Student: A methionine sits amid the site on this target, a bZIP domain-containing protein from Sordariomycetes. How does the starting 83-residue minibinder meet it?

Target: MNQSTQALQKRLSEAIAEHGKKQEELNEILEFLETIDNADLDQMSGSASSARNRRRKAKTQTVRDEKDRYEKKRDDLEVAMARMLEKIYEIKEALNSEAH

Starting binder: SDEDEEEEKEKKEFVIDMIEELRQELDALKRDRKKDAPEDKLKNIENFLKILRRRIKDDPDDNDELKKEVEDLYEEYEDIVNQ

Predicted starting complex, target first:
């Protein structure tokens, strides 16, 4: 096995491992987004009061801001993972060419 | 910047307020001797505990006191659910 093939195999292994780490991160983000979607601040209400109602509006906005932030993280991560998959396919194709 | 400081203050206030609210909910569950709480209410409490855990984990400030409070709440929740 020549040094060019060894370098390509190392790059492939590293890219697959990094893609796997990002997939785990994506799964955690998706699970957290589901948790946010299922969380209901109205069900947490005790006795109604004006002070508690004002704090609930702030909490609702904060939860929405967290959702927006994690949706952006999801979208950015999905774009990054798609590019990594393209790179993985390019490396596999180069390795196949060197084998033949 | 002043906007970054206000945002961080609001995030900290959210965590503190939610800890207090969850503590009240768990205390009320402990006082109710008749039946277990409805399953969807217990799940909702768990969902907010997960939100708090994640928020504290993402917080760049090392706040061991809040982290311990959230983990204590999680342990109390687990005790109630597992009885």
């Amino acid at each position: 096995m020549n040094q060019s093939t060894q370098a390509l195999q190392k790059r492939l292994s590293e890219a697959i491992a990094e893609h796997g780490k990002k997939q785990e991160e994506l799964n955690e983000i998706l699970e957290f987004l589901e948790t946010i979607d299922n969380a209901d601040l109205d069900q947490m209400s005790g006795s109604a009061s004006s002070a508690r109602n004002r704090r609930r509006k702030a909490k609702t906005q904060t939860v929405r801001d967290e959702k927006d932030r994690y949706e952006k993280k999801r979208d950015d991560l999905e774009v990054a993972m798609a590019r990594m998959l393209e790179k993985i396919y390019e490396i596999k194709e180069a390795l196949n060419s060197e084998a033949h | 910047s002043d906007e970054d400081e206000e945002e961080e203050k609001e995030k900290k206030e959210f965590v503190i307020d939610m800890i207090e609210e969850l503590r009240q909910e768990l205390d009320a569950l402990k006082r109710d001797r008749k039946k277990d709480a409805p399953e969807d209410k217990l799940k909702n409490i768990e969902n907010f505990l997960k939100i708090l855990r994640r928020r504290i984990k993402d917080d760049p400030d090392d706040n061991d006191e809040l982290k311990k409070e959230v983990e204590d709440l999680y342990e109390e929740y687990e005790d109630i659910v597992n009885q």

Tutor: The target's Met44 touches binder Glu21, Leu22 and Glu25 from helix 1, and Phe48 from helix 2. Helix 1 also faces a basic stretch of the target, while helix 2 reaches target Phe32, Glu66 and Tyr70. Every structure and outcome here is computed, with nothing measured.

Student: What does Asp17Pro do in helix 1?

Tutor: It ranks far lower than the start, which remains our baseline, the best design so far. Asp17 forms a salt bridge with target Arg55, whereas proline only grazes target Lys59. Proline also lacks a backbone amide hydrogen, so it probably disturbs the helix too.

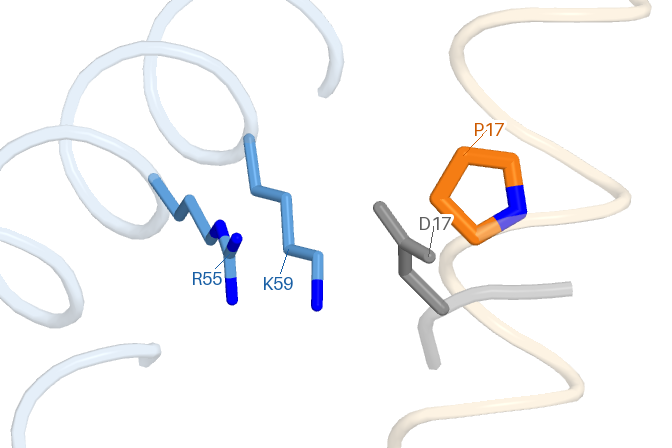
Asp17Pro is shown with the old side chain gray, the new one orange, and target Arg55 and Lys59 blue. Here and below, any dashes link polar atoms that lie close in one sampled model; a bond that most other predictions lack is treated as absent in the text.

Student: And Leu22Tyr, further along that helix?

Tutor: This mutant scores below the baseline. Leucine rests against target Met44, but tyrosine finds no stable partner. Binder Glu25 also loses Met44, though Met18 picks it up. The larger, more polar ring seems a poor fit.

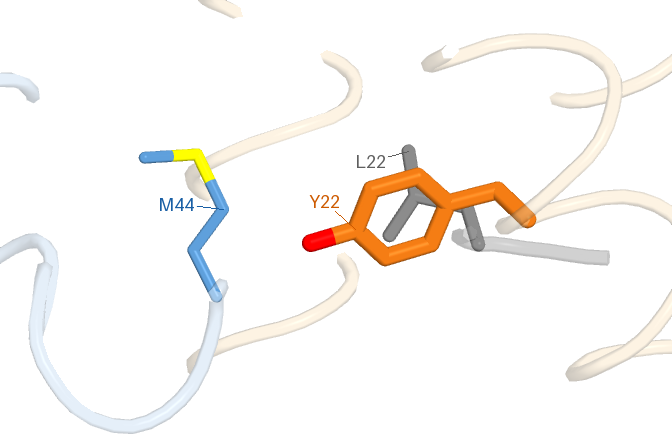
Leu22Tyr appears with target Met44.

Student: What about Glu21Asp + Ile45Val, in helices 1 and 2?

Tutor: The pair comes out ahead in the prediction, and both join the baseline. The shorter aspartate keeps salt bridges to target Arg52 and Lys59 while giving up Arg56 and Met44, and binder Asp17 gains a bridge to Lys59. Neither residue at binder position 45 steadily touches the target, but the credit cannot be divided.

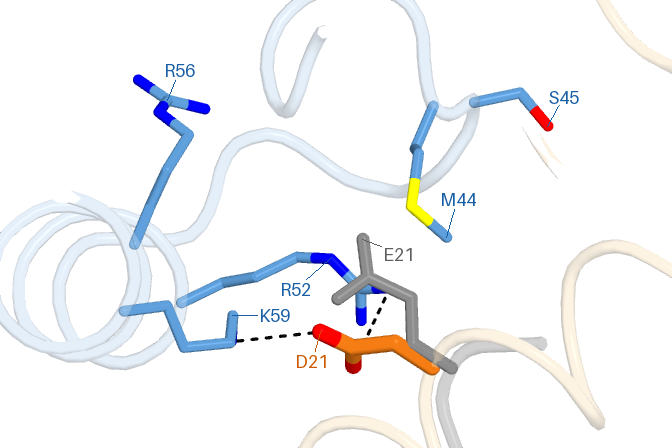
Glu21Asp is drawn with target Met44, Arg52, Arg56 and Lys59.

Student: How does Lys11Arg fare in helix 1?

Tutor: It is predicted to be neutral and is not kept. The positive charge is preserved, and neither side chain has a lasting target contact.

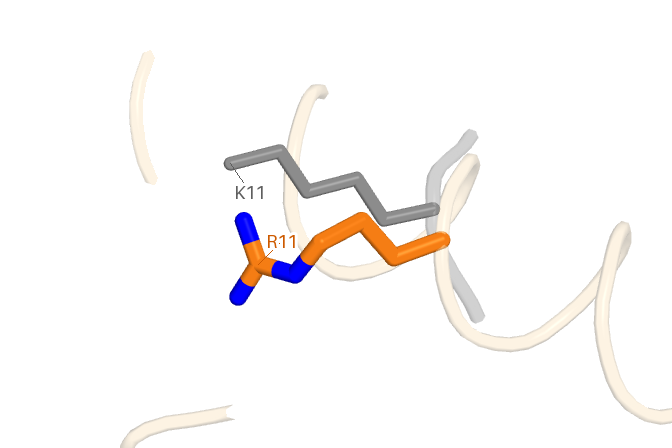
Lys11Arg is shown with no target residue near enough to draw.

Student: And Met18Leu + Asp40Asn, in helices 1 and 2?

Tutor: Predicted affinity is lower. Met18 lies against target Lys59, while branched leucine only brushes it and Met44. Binder Asp40 hydrogen-bonds to target Gln43, which asparagine hardly reaches. Binder Asp17 also loses its bridge to target Arg55. Either mutation could be responsible.

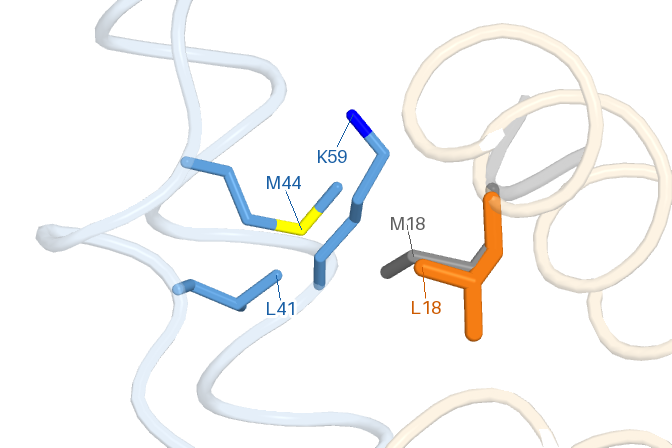
Met18Leu appears with target Leu41, Met44 and Lys59.

Student: What happens with Phe14Val in helix 1?

Tutor: It ranks higher and becomes the baseline. Phenylalanine contacts target Lys59, Thr62 and Val63, while valine sits against Ala58 and Lys59. Binder Met18 and Arg55 now reach Thr62, and binder Ile51 reaches Val63. Removing the ring may let both helices settle closer, outweighing two lost salt bridges, from binder Asp17 to target Lys59 and binder Arg55 to target Glu66.

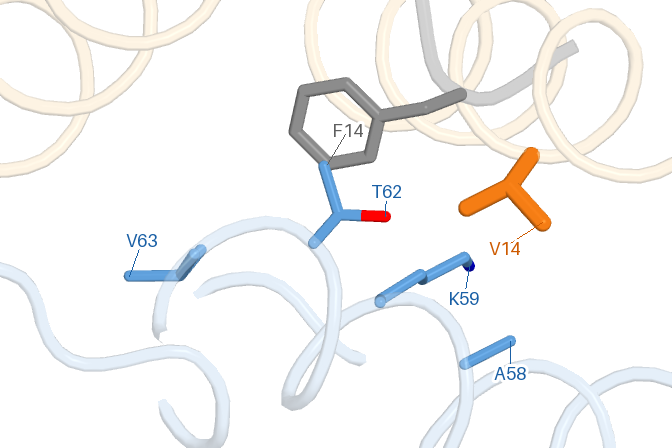
Phe14Val is shown with target Ala58, Lys59, Thr62 and Val63.

Student: How about Arg55Met + Glu75Lys, in the binder's helices 2 and 3?

Tutor: That scores far below the baseline. The arginine lies against target Thr62 and Glu66, and methionine keeps only Glu66, while binder Lys11 moves into a salt bridge with that glutamate. Losing arginine's charge beside an acid may hurt. Binder position 75 has no steady target contact either way, but its charge reversal could contribute.

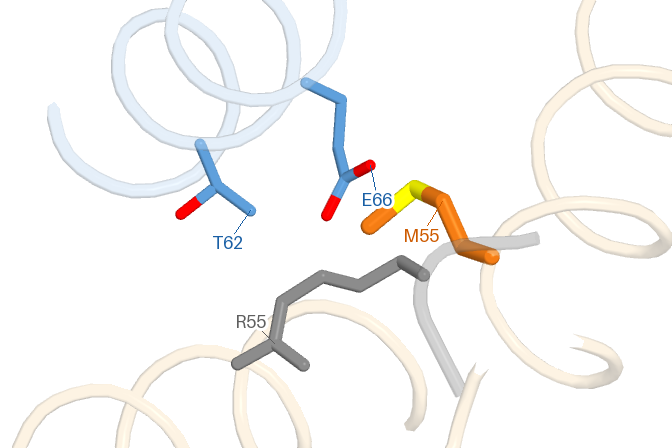
Arg55Met appears with target Thr62 and Glu66.

Student: What does Glu10Ile do in helix 1?

Tutor: It ranks about level, so the baseline stands. Glutamate has no stable target partner, and isoleucine merely skims target Arg55, apparently burying too little to matter.

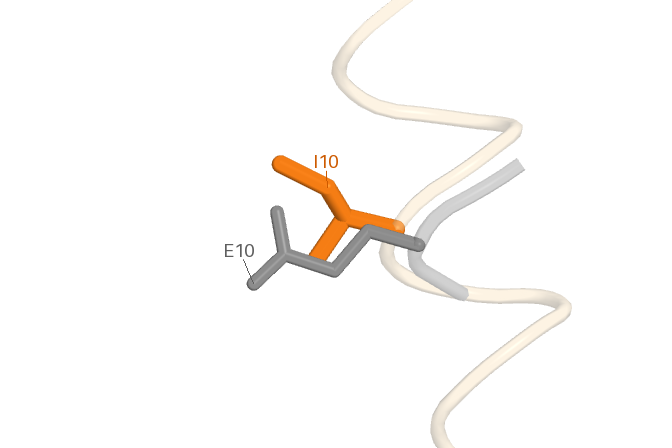
Glu10Ile is drawn without any target residue in range.

Student: And Glu3Leu, near the start of that helix?

Tutor: The prediction is essentially unchanged, and Glu3 stays. Neither the acid nor the hydrophobic leucine engages the target.

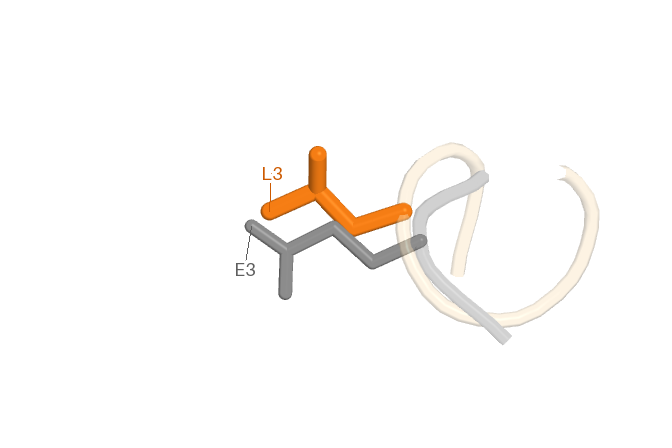
Glu3Leu appears with no target residue close by.

Student: What about Asp21Ser in helix 1?

Tutor: It is predicted to be deleterious. Salt bridges to target Arg52 and Lys59 give way to a hydrogen bond with Lys59, although binder Asp17 regains its bridge there. Glutamate and aspartate both pair with these basic residues, so the missing negative charge is a likely cause.

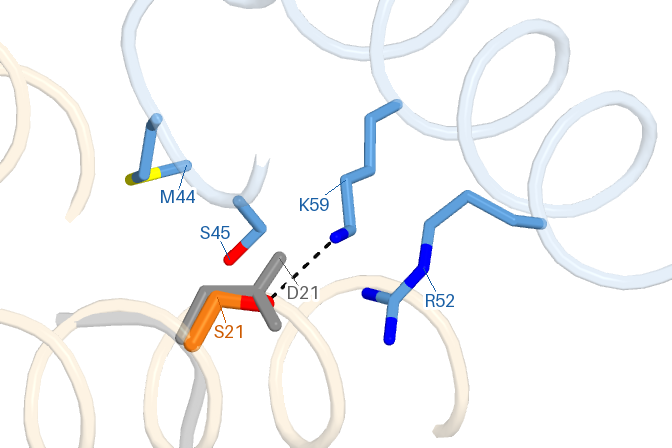
Asp21Ser is shown with target Met44, Ser45, Arg52 and Lys59.

Student: How does Phe48Ile fare in helix 2?

Tutor: It scores about even and is not adopted. Isoleucine keeps target Leu41 and Met44 but lets go of the loop residues Ala39 and Asp40. Covering the hydrophobic pair may be this position's main job.

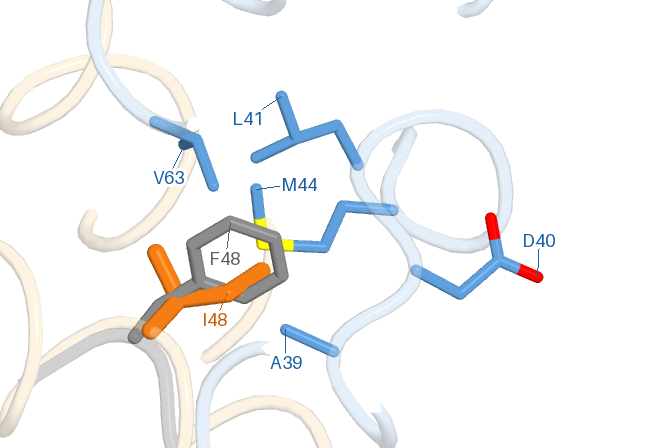
Phe48Ile appears with target Ala39, Asp40, Leu41 and Met44.

Student: And Asp40Glu + Arg55Met, both in helix 2?

Tutor: This mutant comes out far behind in the prediction. The longer glutamate loses the hydrogen bond to target Gln43, and methionine again loses target Thr62. Binder Met18 and Ile51 also slip off target Thr62 and Val63, respectively. Arg55Met is a recurring suspect, but it is not isolated.

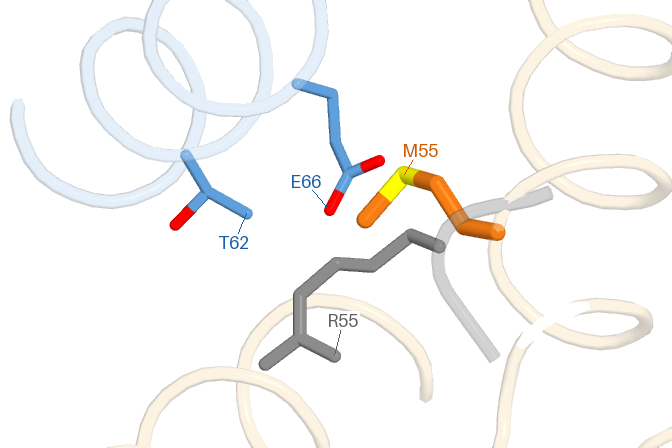
Arg55Met is drawn beside target Thr62 and Glu66.

Student: What happens with Gln24Asn in helix 1?

Tutor: Predicted affinity is about the same, so Gln24 remains. Both amides make only glancing contact with target Arg52, leaving little to lose by shortening.

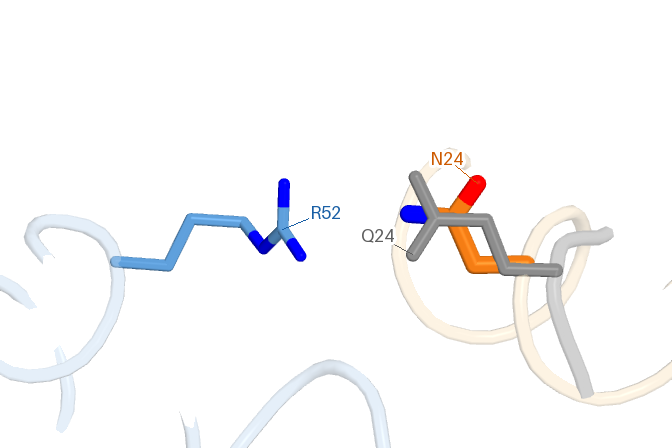
Gln24Asn appears with target Arg52.

Student: What about Lys11Arg + Asp59Tyr, in helix 1 and the loop after helix 2?

Tutor: Together they rank far lower. Position 11 still has no steady partner, while tyrosine grazes target Glu66 and Arg69, which Asp59 does not engage. Binder Arg55 regains its bridge to Glu66, but Val14 loses target Ala58 and Asp17 loses its bridge to target Arg55. Since Lys11Arg alone is neutral on an earlier baseline, the tyrosine is the likelier cause.

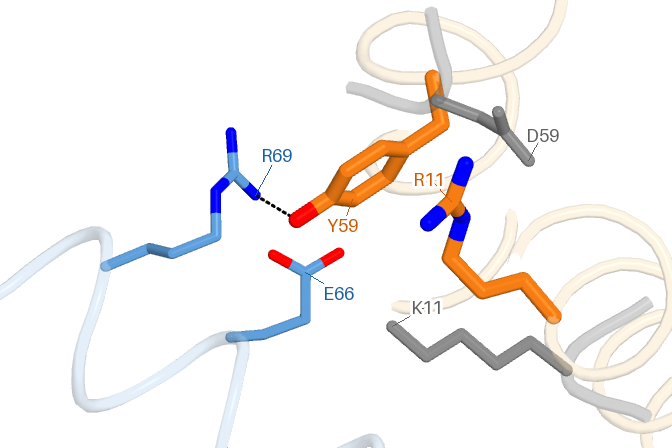
Lys11Arg + Asp59Tyr is shown with target Glu66 and Arg69.

Student: And Asp59Tyr + Pro60Phe, both in that loop?

Tutor: Predicted affinity is far lower. Neither original residue holds the target, nor does the phenylalanine, but tyrosine now hydrogen-bonds to target Glu66 and Arg69. Meanwhile binder Val14, Met18 and Asp40 lose target Ala58, Thr62 and Gln43, respectively. Aspartate and proline often shape turns, so replacing them may cost more than the new bonds return.

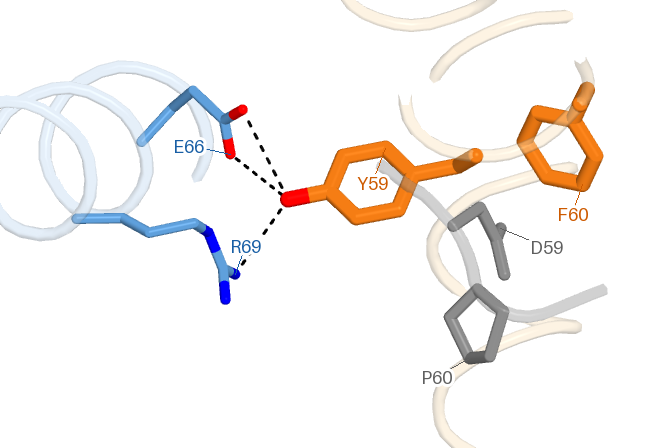
Asp59Tyr + Pro60Phe appears with target Glu66 and Arg69.

Student: How do Arg55Met + Asp59Tyr behave together?

Tutor: They score below the baseline. Methionine keeps target Glu66 without Thr62, tyrosine finds no lasting contact, and binder Ile51 loses target Val63. The drop is milder than in the other pairs containing either mutation, which the contacts do not explain.

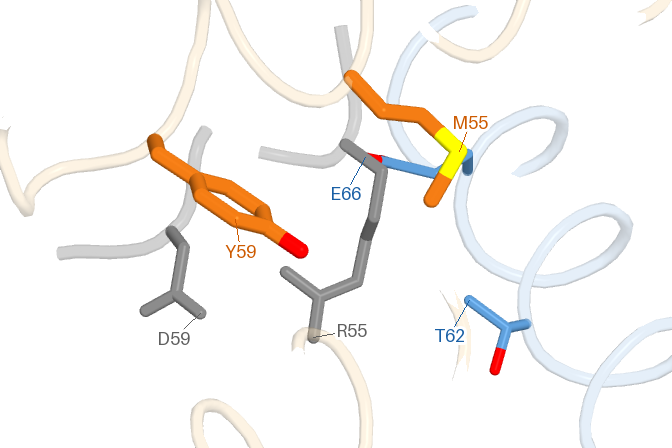
Arg55Met + Asp59Tyr is drawn with target Thr62 and Glu66.

Student: What about Lys41Arg + Arg55Phe, in helix 2?

Tutor: This pair ranks lower. Either residue at 41 only brushes target Gln43. Phenylalanine keeps both Thr62 and Glu66 on the target, yet binder Met18 loses Thr62 and Ile51 loses target Val63. Bulk alone may not replace arginine, though Lys41Arg could share the blame.

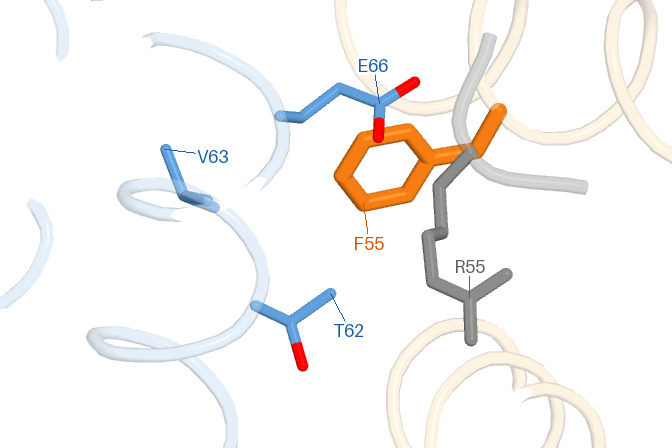
Arg55Phe appears with target Thr62, Val63 and Glu66.

Student: Which design is best overall?

Tutor: The one carrying Phe14Val + Glu21Asp + Ile45Val, which ranks far higher than the start and has a confidently predicted interface.

Final binder: SDEDEEEEKEKKEVVIDMIEDLRQELDALKRDRKKDAPEDKLKNVENFLKILRRRIKDDPDDNDELKKEVEDLYEEYEDIVNQ

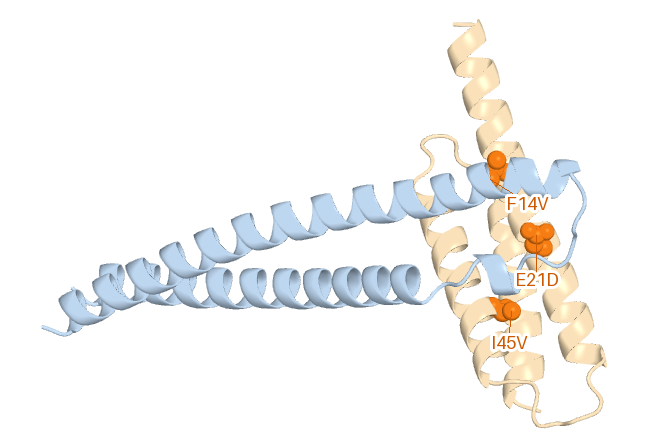
The final complex shows the target pale blue, the binder pale orange, and side chains changed from the start as orange spheres.

Student: So what does this target want from a binder?

Tutor: The predictions favor acids on helix 1, with Glu13 and Asp17 facing target Arg55, and Asp21 facing target Arg52 and Lys59. They favor compact valine over phenylalanine at 14, with Met18 alongside. Target Met44 suits leucine at binder position 22 and either phenylalanine or isoleucine at 48, while binder Ile51 covers target Phe32, Ile36 and Val63. Polar contacts flank that patch: binder Asp40 meets target Gln43, and binder Asp58 meets target Arg69 and Tyr70.

On the binder, the predictions argue against proline at 17, tyrosine at 22 and serine at 21. From paired mutations only, they also favor keeping binder Arg55 beside target Thr62 and Glu66, and keeping aromatics out of the loop at 59 and 60.